Target: dinitrogenase iron-molybdenum cofactor biosynthesis domain-containing protein, from Spirochaetota.

Target sequence: MRIAVIAASEKRSERLTRCAQALSRQFSVEGHVSDFFTTTDSRFSTYDYLVVCSEPSGAGSAMGKKLGVQLSQGGNLVGKRSMAILVKSGLLPRKALANMMKILEKEGMVVTMAELVANEAESAAAAREAPLIRG

Starting binder, a nanobody (VHH): QVQLVESGGGLVQAGGSLRLSCAASGSPISNYYVGWYRQAPGKQRDFLAVIMLSGITHYADSVKGRFTISRDNAKNTAYLQMNSLKVEDTAVYYCAALRFGRPGFDYWGQGTQVTVSS

The predicted pose of the binder on its target:
Amino acid sequence: MRIAVIAASEKRSERLTRCAQALSRQFSVEGHVSDFFTTTDSRFSTYDYLVVCSEPSGAGSAMGKKLGVQLSQGGNLVGKRSMAILVKSGLLPRKALANMMKILEKEGMVVTMAELVANEAESAAAAREAPLIRG
Amino acid sequence: QVQLVESGGGLVQAGGSLRLSCAASGSPISNYYVGWYRQAPGKQRDFLAVIMLSGITHYADSVKGRFTISRDNAKNTAYLQMNSLKVEDTAVYYCAALRFGRPGFDYWGQGTQVTVSS
Repeated sequence: MRIAVIAASEKRSERLTRCAQALSRQFSVEGHVSDFFTTTDSRFSTYDYLVVCSEPSGAGSAMGKKLGVQLSQGGNLVGKRSMAILVKSGLLPRKALANMMKILEKEGMVVTMAELVANEAESAAAAREAPLIRG
Repeated sequence: QVQLVESGGGLVQAGGSLRLSCAASGSPISNYYVGWYRQAPGKQRDFLAVIMLSGITHYADSVKGRFTISRDNAKNTAYLQMNSLKVEDTAVYYCAALRFGRPGFDYWGQGTQVTVSS
């Protein structure tokens, strides 16, 4: 499969980047073509599966505006199968993940898996569990 | 887990209409994203429509304005209303239920054939 791993947040942290890279590497180890993105790219819609990695914009559950803007500029994502990965931070990580999922749904993305991760090992584990099927 | 059974396929003339049903059992359909897909022989499976947990709907450009996805939670059934059918709509139509979480699961029906004649 061709997989886009997208790190998108109001502030890009080293932890977010390391977790997203760990996901991308694990997909490559499993024989997929995995491309890593930290910026807007109009080609997101050309991938078979999207992995969106983000973190809360602050200590609460808010996700900020940059995630939705970056996805809206990735082509037509309606019906695109995806994974939502939230890197745990702040006081309300489960609510932040729920807010993240609403952003993806607004773009028409089909979220097939949603996980909270703390580190690279948990990120790699999420990649191994991904329900990668065409559609 | 949920089991899905599609029905309502058949032969129809171009310009005609069909309503497909996706009957769910084993779990409430309201717990899932529900999608409709189609596959013509020798082609990849195409996305058509999805209804989200929130009830928001999205459509592929090829069917927008002609197809309508809906869900009746009391009947545990999702629907695809297909109007203004074209010969290129000929395919096997599948419904899918997508549960996210740990682990996420995809459930698929067996498919129903739709044939559009000119």

Nothing here was measured in a lab: the structures are computed, and each effect was called from how a structure prediction model rated the interface. Both chains are numbered sequentially.

## Mutant 1: H58D

This edit changed one CDR2 residue of the starting design. H58 packed against the target's V78 and G108, and its side chain hydrogen-bonded to the backbone of the target's E105.

The H58D variant is thought to leave this binder far less able to bind the target. The model gave no pose it trusted, so there were no new contacts to read. A likely reason is charge: aspartate is acidic, and this stretch of the target already carries E105 and E107. The starting design remained the current lead.

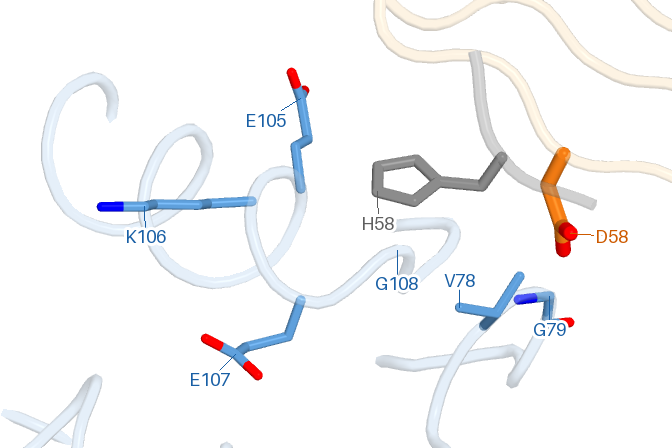
Close-up of H58D, with the old side chain in gray, the new one in orange and target residues in blue, including V78, E105 and G108. The close-ups each come from a single predicted structure, whose polar contacts are dashed; only those that persist from model to model count as bonds in the text.

## Mutant 2: Y33F and S54R

Both edits were made to the current lead. Y33, in CDR1, hydrogen-bonded to the target's E105 and packed on E105, V110 and V111. S54, in CDR2, made only slight contact with E105.

The affinity of the Y33F, S54R variant probably sinks far below the running best. No reliable pose came back. Phenylalanine keeps the aromatic ring but lacks the hydroxyl, so it could not replace the bond to E105, which may account for part of the loss. The arginine was changed at the same time, so the two effects can't be separated. The lead did not change.

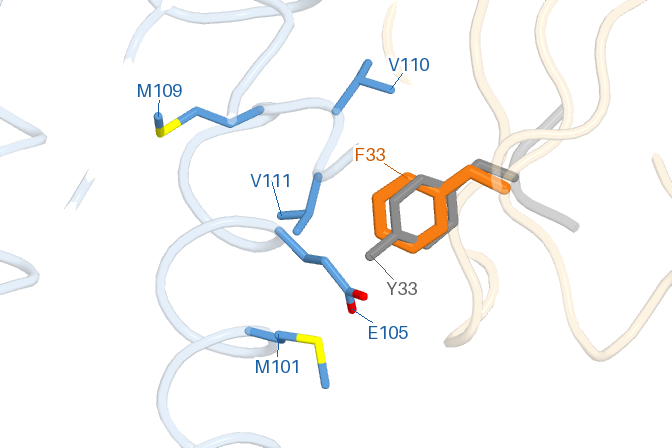
Close-up of Y33F, with the target's M101, E105, M109, V110 and V111.

## Mutant 3: L98I and D106S

These edits fell in CDR3. L98 packed on the target's V110, while D106 formed a salt bridge with the target's R81.

Predicted effect on affinity, L98I with D106S: none to speak of. I98 still packed on V110 and also reached T112. S106 lost the salt bridge and only brushed G135. Serine has no charge to offer R81, so either that bridge contributed little or the extra contact at position 98 made up for it. The pair was not carried forward.

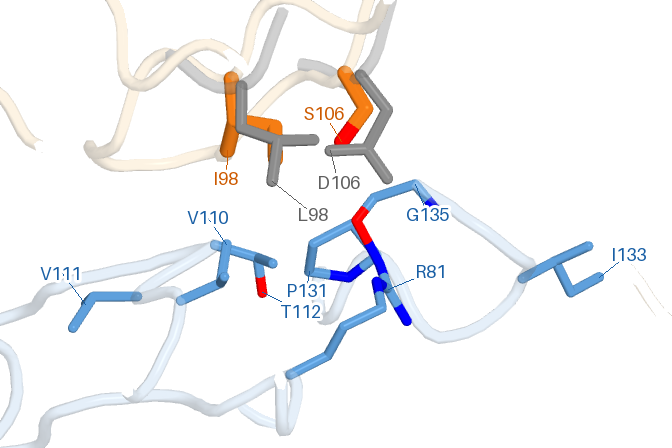
Close-up of L98I and D106S, with target residues including R81, V110, T112 and G135.

## Mutant 4: Y33F and F100V

Y33F was paired here with a CDR3 edit. In the lead, Y33 had its hydrogen bond to the target's E105 and its packing on E105, V110 and V111. F100 packed on the target's M101 and V111.

It is the Y33F, F100V variant whose binding to the target is assessed here, and that binding is predicted to be weaker than that of the running best. The interface could not be modelled with confidence. Both edits removed something the lead had used: a hydroxyl at 33 and a large aromatic side chain at 100. Which mattered more is unknown. The lead stood.

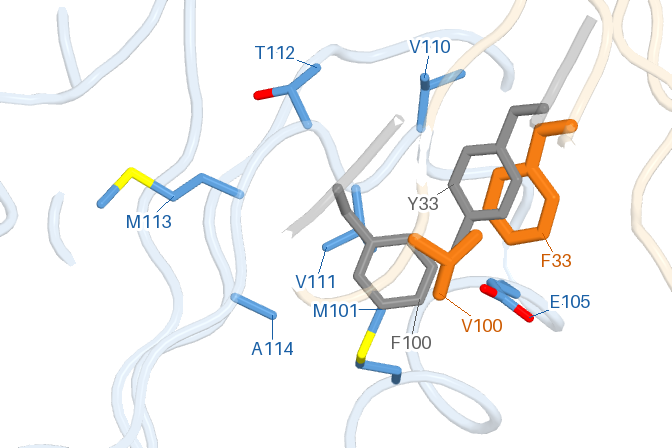
Close-up of Y33F and F100V, with target residues including M101, E105, V110 and V111.

## Mutant 5: H58Y and F100I

This mutant returned to H58, which packed on the target's V78 and G108 and bonded to the backbone of E105. It also changed F100, which packed on M101 and V111.

The H58Y, F100I variant is thought to leave this binder about as able to bind the target. Y58 kept every contact H58 had made, including the hydrogen bond. I100 held on to M101 but lost V111. Tyrosine is uncharged, polar and large enough to cover the same patch, which probably explains why it was tolerated where aspartate was not. Neither edit was kept.

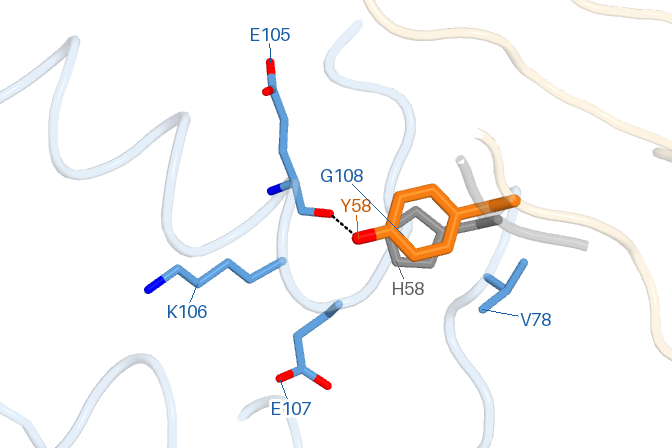
Close-up of H58Y, with the target's V78, E105, K106, E107 and G108.

## Mutant 6: S54K and G104N

S54 made slight contact with the target's E105. G104, in CDR3, lay just within reach of the target's T112 and P131.

The affinity of the S54K, G104N variant probably sinks below the running best. Again the model was unsure how the two proteins met. A lysine near E105 might have been expected to help through opposite charge, but no such gain appeared, and the contacts don't say why. The blame can't be divided between the edits. The lead was unchanged.

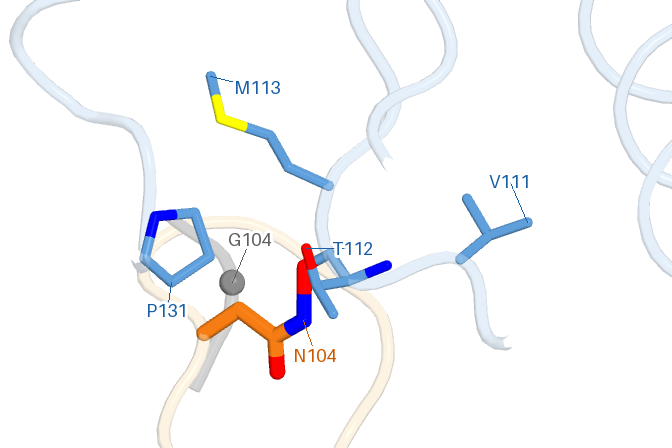
Close-up of G104N, with the target's V111, T112, M113 and P131.

## Mutant 7: Y33W and V50W

Y33 held the same hydrogen bond and packing as before. V50, in CDR2, only grazed the target's V110.

Predicted effect on affinity, Y33W with V50W: strongly detrimental. No dependable pose emerged. Tryptophan is aromatic but bulkier than tyrosine and has no hydroxyl, and the mutant placed two of them near the same part of the target. Crowding is a reasonable guess, though the edits were not tested apart. The starting design was still the lead.

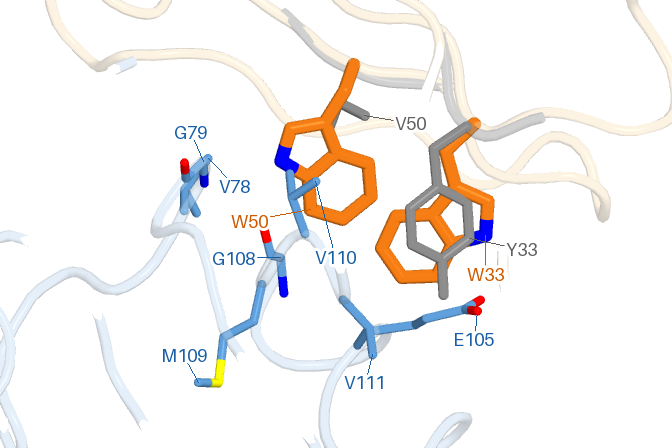
Close-up of Y33W and V50W, laid onto the earlier design's pose, with target residues including E105, V110 and V111.

## Mutant 8: L98V and P103G

L98 packed on the target's V110. P103, also in CDR3, had no steady contact with the target.

It is the L98V, P103G variant whose binding to the target is assessed here, and that binding is predicted to be stronger than that of the running best. V98 still packed on V110, and G103 came close to the target's E129 and P131. Elsewhere, Y33 gained a hydrogen bond to the backbone of V111, M52 packed on M109, and the backbone of S54 bonded to E105. F47 lost its packing on G79. The smaller side chains may have let the loop sit closer, but credit belongs to the pair. Both edits were carried forward in the new lead.

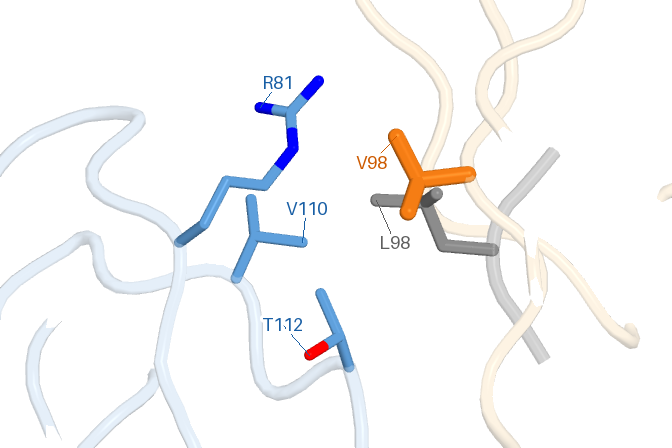
Close-up of L98V, with the target's R81, V110 and T112.

## Mutant 9: I56D and V98Y

I56, in CDR2, packed on the target's E105 and K106. V98, newly in place, packed on V110.

The I56D, V98Y variant is thought to leave this binder less able to bind the target. D56 had no steady contact. Y98 reached more of the target, packing on R81, V110 and T112, while M52 lost M109 and S54 lost its hydrogen bonds to E105. A short acidic side chain can't replace isoleucine's greasy surface and is a poor neighbor for E105, so I56D is a plausible culprit, though not an isolated one. The lead kept I56 and V98.

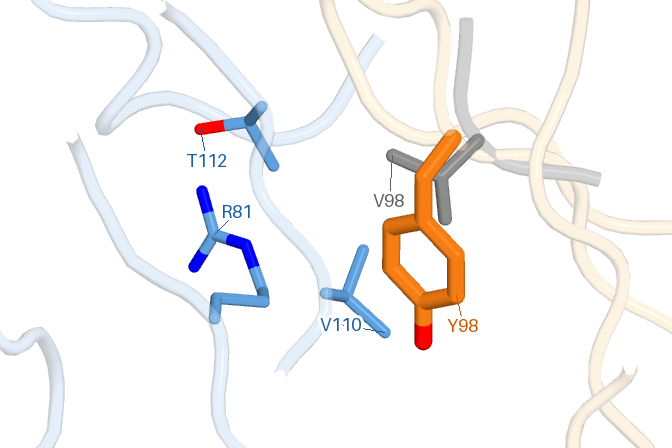
Close-up of V98Y, with the target's R81, V110 and T112.

## Mutant 10: F105Q

This single edit was in CDR3, where F105 had no steady contact with the target.

The affinity of the F105Q variant probably stays about level with the running best. Q105 had no steady contact either. Swapping an aromatic residue for a polar one should matter little where neither meets the target. The edit was not adopted at this point.

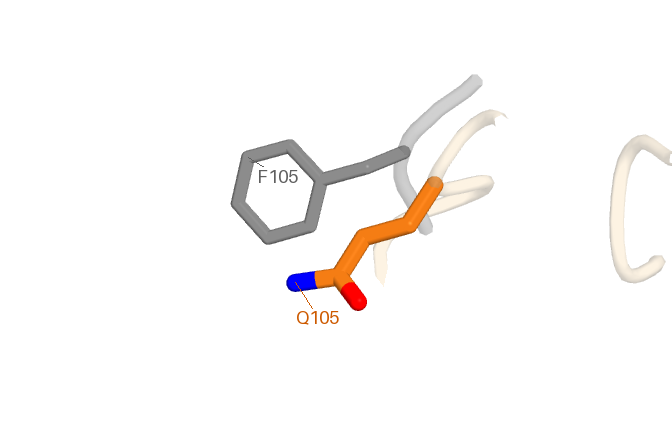
Close-up of F105Q, where no target residue is close enough to be drawn.

## Mutant 11: M52D and G104I

M52, in CDR2, packed on the target's E105, G108 and M109. G104 made slight contact with P131.

Predicted effect on affinity, M52D with G104I: strongly detrimental. The model could not settle on a pose. Aspartate would lose methionine's hydrophobic surface and bring a negative charge towards E105, a likely problem, but the isoleucine may have contributed too. The lead was retained.

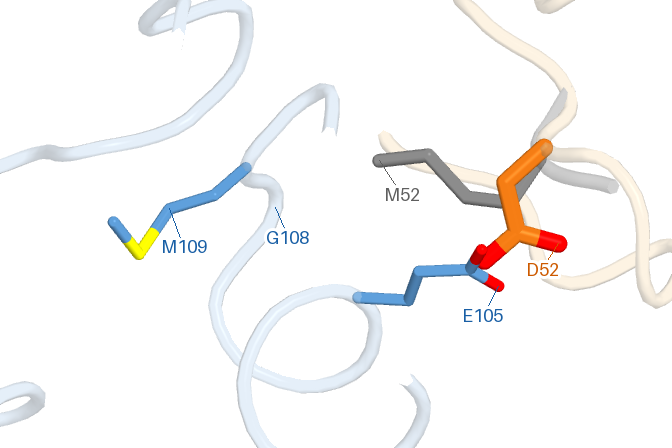
Close-up of M52D, laid onto the earlier design's pose, with the target's E105, G108 and M109.

## Mutant 12: G104A and D106E

G104 lightly touched the target's P131, and D106 formed the salt bridge with R81.

It is the G104A, D106E variant whose binding to the target is assessed here, and that binding is predicted to be stronger than that of the running best. A104 now packed properly on P131, and E106 kept the salt bridge. H58 gained a hydrogen bond to the backbone of K106, while R102 lost its packing on M113. The added methyl group at 104 probably helped cover P131, but the edits were not separated. Both entered the new lead.

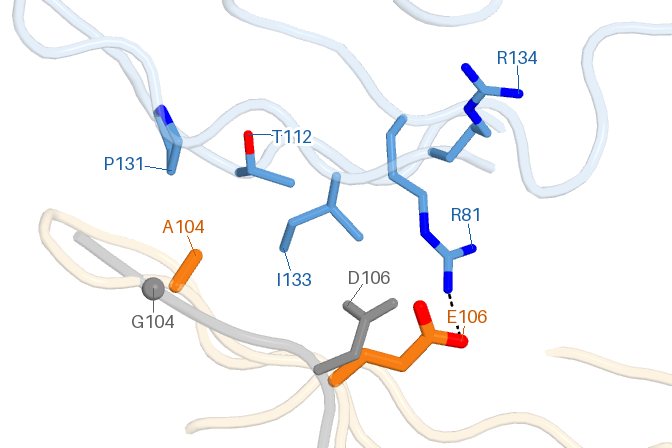
Close-up of G104A and D106E, with target residues including R81, P131 and I133.

## Mutant 13: F105H and E106S

F105 still had no steady contact, and E106 held the salt bridge with the target's R81.

The F105H, E106S variant is thought to leave this binder about as able to bind the target. H105 just touched I133, and S106 made a hydrogen bond to R81 in place of the salt bridge. F100 lost its packing on M113. Serine is polar, so it could still partner R81 without a charge, which may have softened the loss. The lead stayed with F105 and E106.

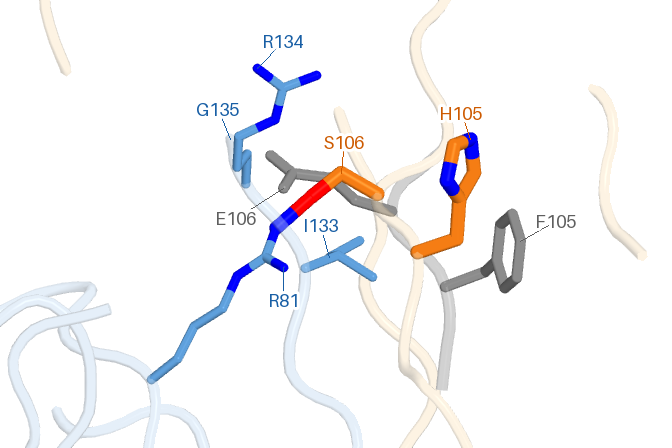
Close-up of F105H and E106S, with the target's R81, I133, R134 and G135.

## Mutant 14: F100P

By now F100 packed on five target residues: M101, V111, T112, M113 and A114. This edit was made alone.

The affinity of the F100P variant probably rises above the running best. P100 itself kept only V111. Around it, Y37 gained a hydrogen bond to R81, F47 regained G79 and R102 regained M113, while Y33 lost its bond to the backbone of V111 and H58 its bond to the backbone of K106. The smaller residue may have made room for its neighbors, though the contact changes cut both ways and don't fully explain the gain. F100P joined the lead.

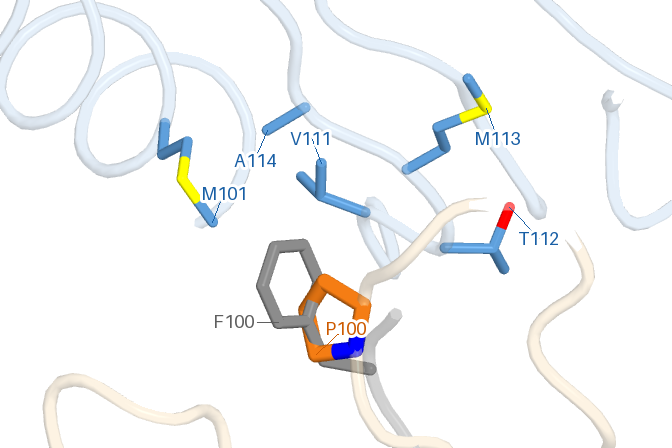
Close-up of F100P, with the target's M101, V111, T112, M113 and A114.

## Mutant 15: Y33F and V50S

Y33 again offered its hydrogen bond to E105 and its packing on E105, V110 and V111. V50 barely met V110.

Predicted effect on affinity, Y33F with V50S: strongly detrimental. No trustworthy pose was found. The missing hydroxyl at 33 is again a likely factor, since V50 had little contact to lose, but this too was a double mutant. The lead was not altered.

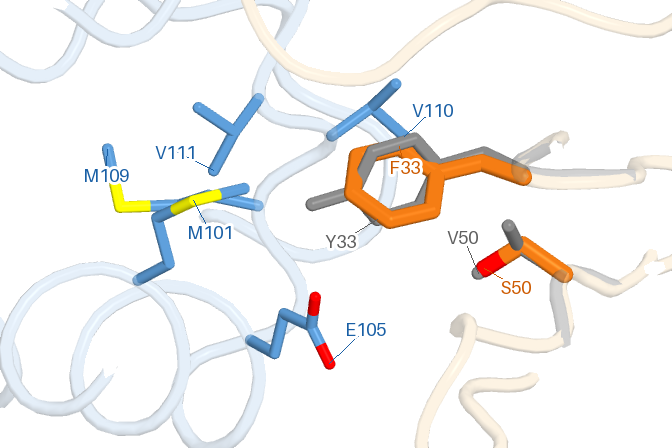
Close-up of Y33F and V50S, laid onto the earlier design's pose, with target residues including E105, V110 and V111.

## Mutant 16: G101S and F105Q

G101, in CDR3, shared a backbone-to-backbone hydrogen bond with the target's T112. F105 had no steady contact.

It is the G101S, F105Q variant whose binding to the target is assessed here, and that binding is predicted to be stronger than that of the running best. S101 kept the backbone bond, and Q105 still met nothing steadily. F105Q alone had made no real difference in an earlier lead, which points towards G101S, but the contacts show no clear cause. Both edits were carried forward.

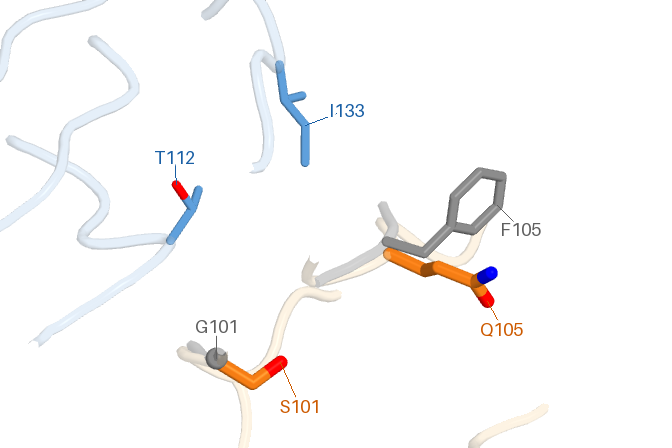
Close-up of G101S and F105Q, with the target's T112 and I133.

## Mutant 17: Y59L and G103Y

Y59, in CDR2, lightly touched the target's V78. G103 made a backbone-to-backbone hydrogen bond with E129.

The Y59L, G103Y variant is thought to leave this binder less able to bind the target. Neither new residue had a steady contact, and the bond to E129 was gone. V98 also lost T112, and R102 lost E115. Tyrosine's bulk in place of glycine probably disturbed the loop, though Y59L can't be ruled out. The lead from mutant 16 therefore finished as the best design, predicted to bind far better than the start. It carries L98V, F100P, G101S, P103G, G104A, F105Q and D106E.

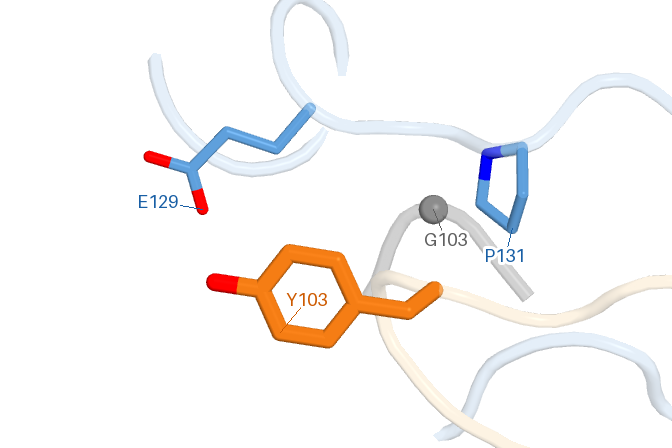
Close-up of G103Y, with the target's E129 and P131.

Final design: QVQLVESGGGLVQAGGSLRLSCAASGSPISNYYVGWYRQAPGKQRDFLAVIMLSGITHYADSVKGRFTISRDNAKNTAYLQMNSLKVEDTAVYYCAAVRPSRGAQEYWGQGTQVTVSS

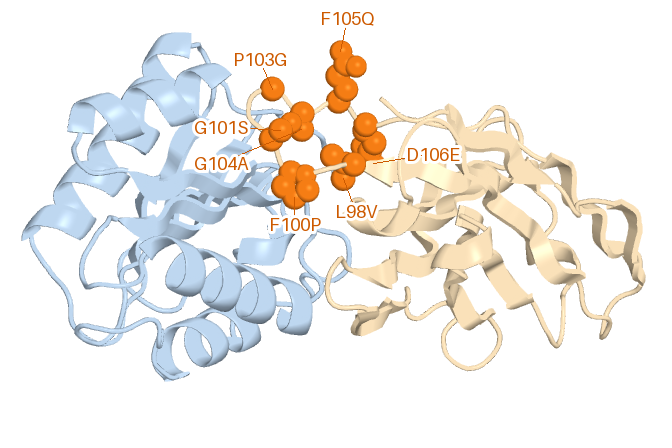
The whole final complex, with the target in pale blue, the binder in pale orange and the side chains that differ from the start as orange spheres.

## What this target wants from a binder

The predictions favor a CDR1 and CDR2 surface that is aromatic, greasy or polar, but not acidic, against the target's E105 to V111 stretch. Tyrosine at 33 suits it by combining a ring with a hydroxyl; every mutant that replaced it fared worse, though always alongside another edit. Position 58 needs a sizable side chain that can hydrogen-bond: histidine served, tyrosine was tolerated in a pair, and aspartate alone was badly predicted. M52 and I56 supply hydrophobic contact, and the mutants that put aspartate there also lost ground. Adding positive charge at 54 brought no visible benefit, although it was never tried alone.

CDR3 seems to want compact residues along the target's T112 and P131. Valine at 98, glycine at 103 and alanine at 104 all arrived in improved pairs, while bulkier choices at 103 and 104 appeared in weaker ones. Proline at 100 has the clearest support, having been tested alone. Serine at 101 looks favorable, without a contact to explain it. An acid at 106 can pair with the target's R81, but serine there cost little in two pairs, so the charge appears helpful rather than essential. Position 105 is permissive. R102, which forms a salt bridge with the target's E129 in the final model, was never varied; keeping it is sensible but untested.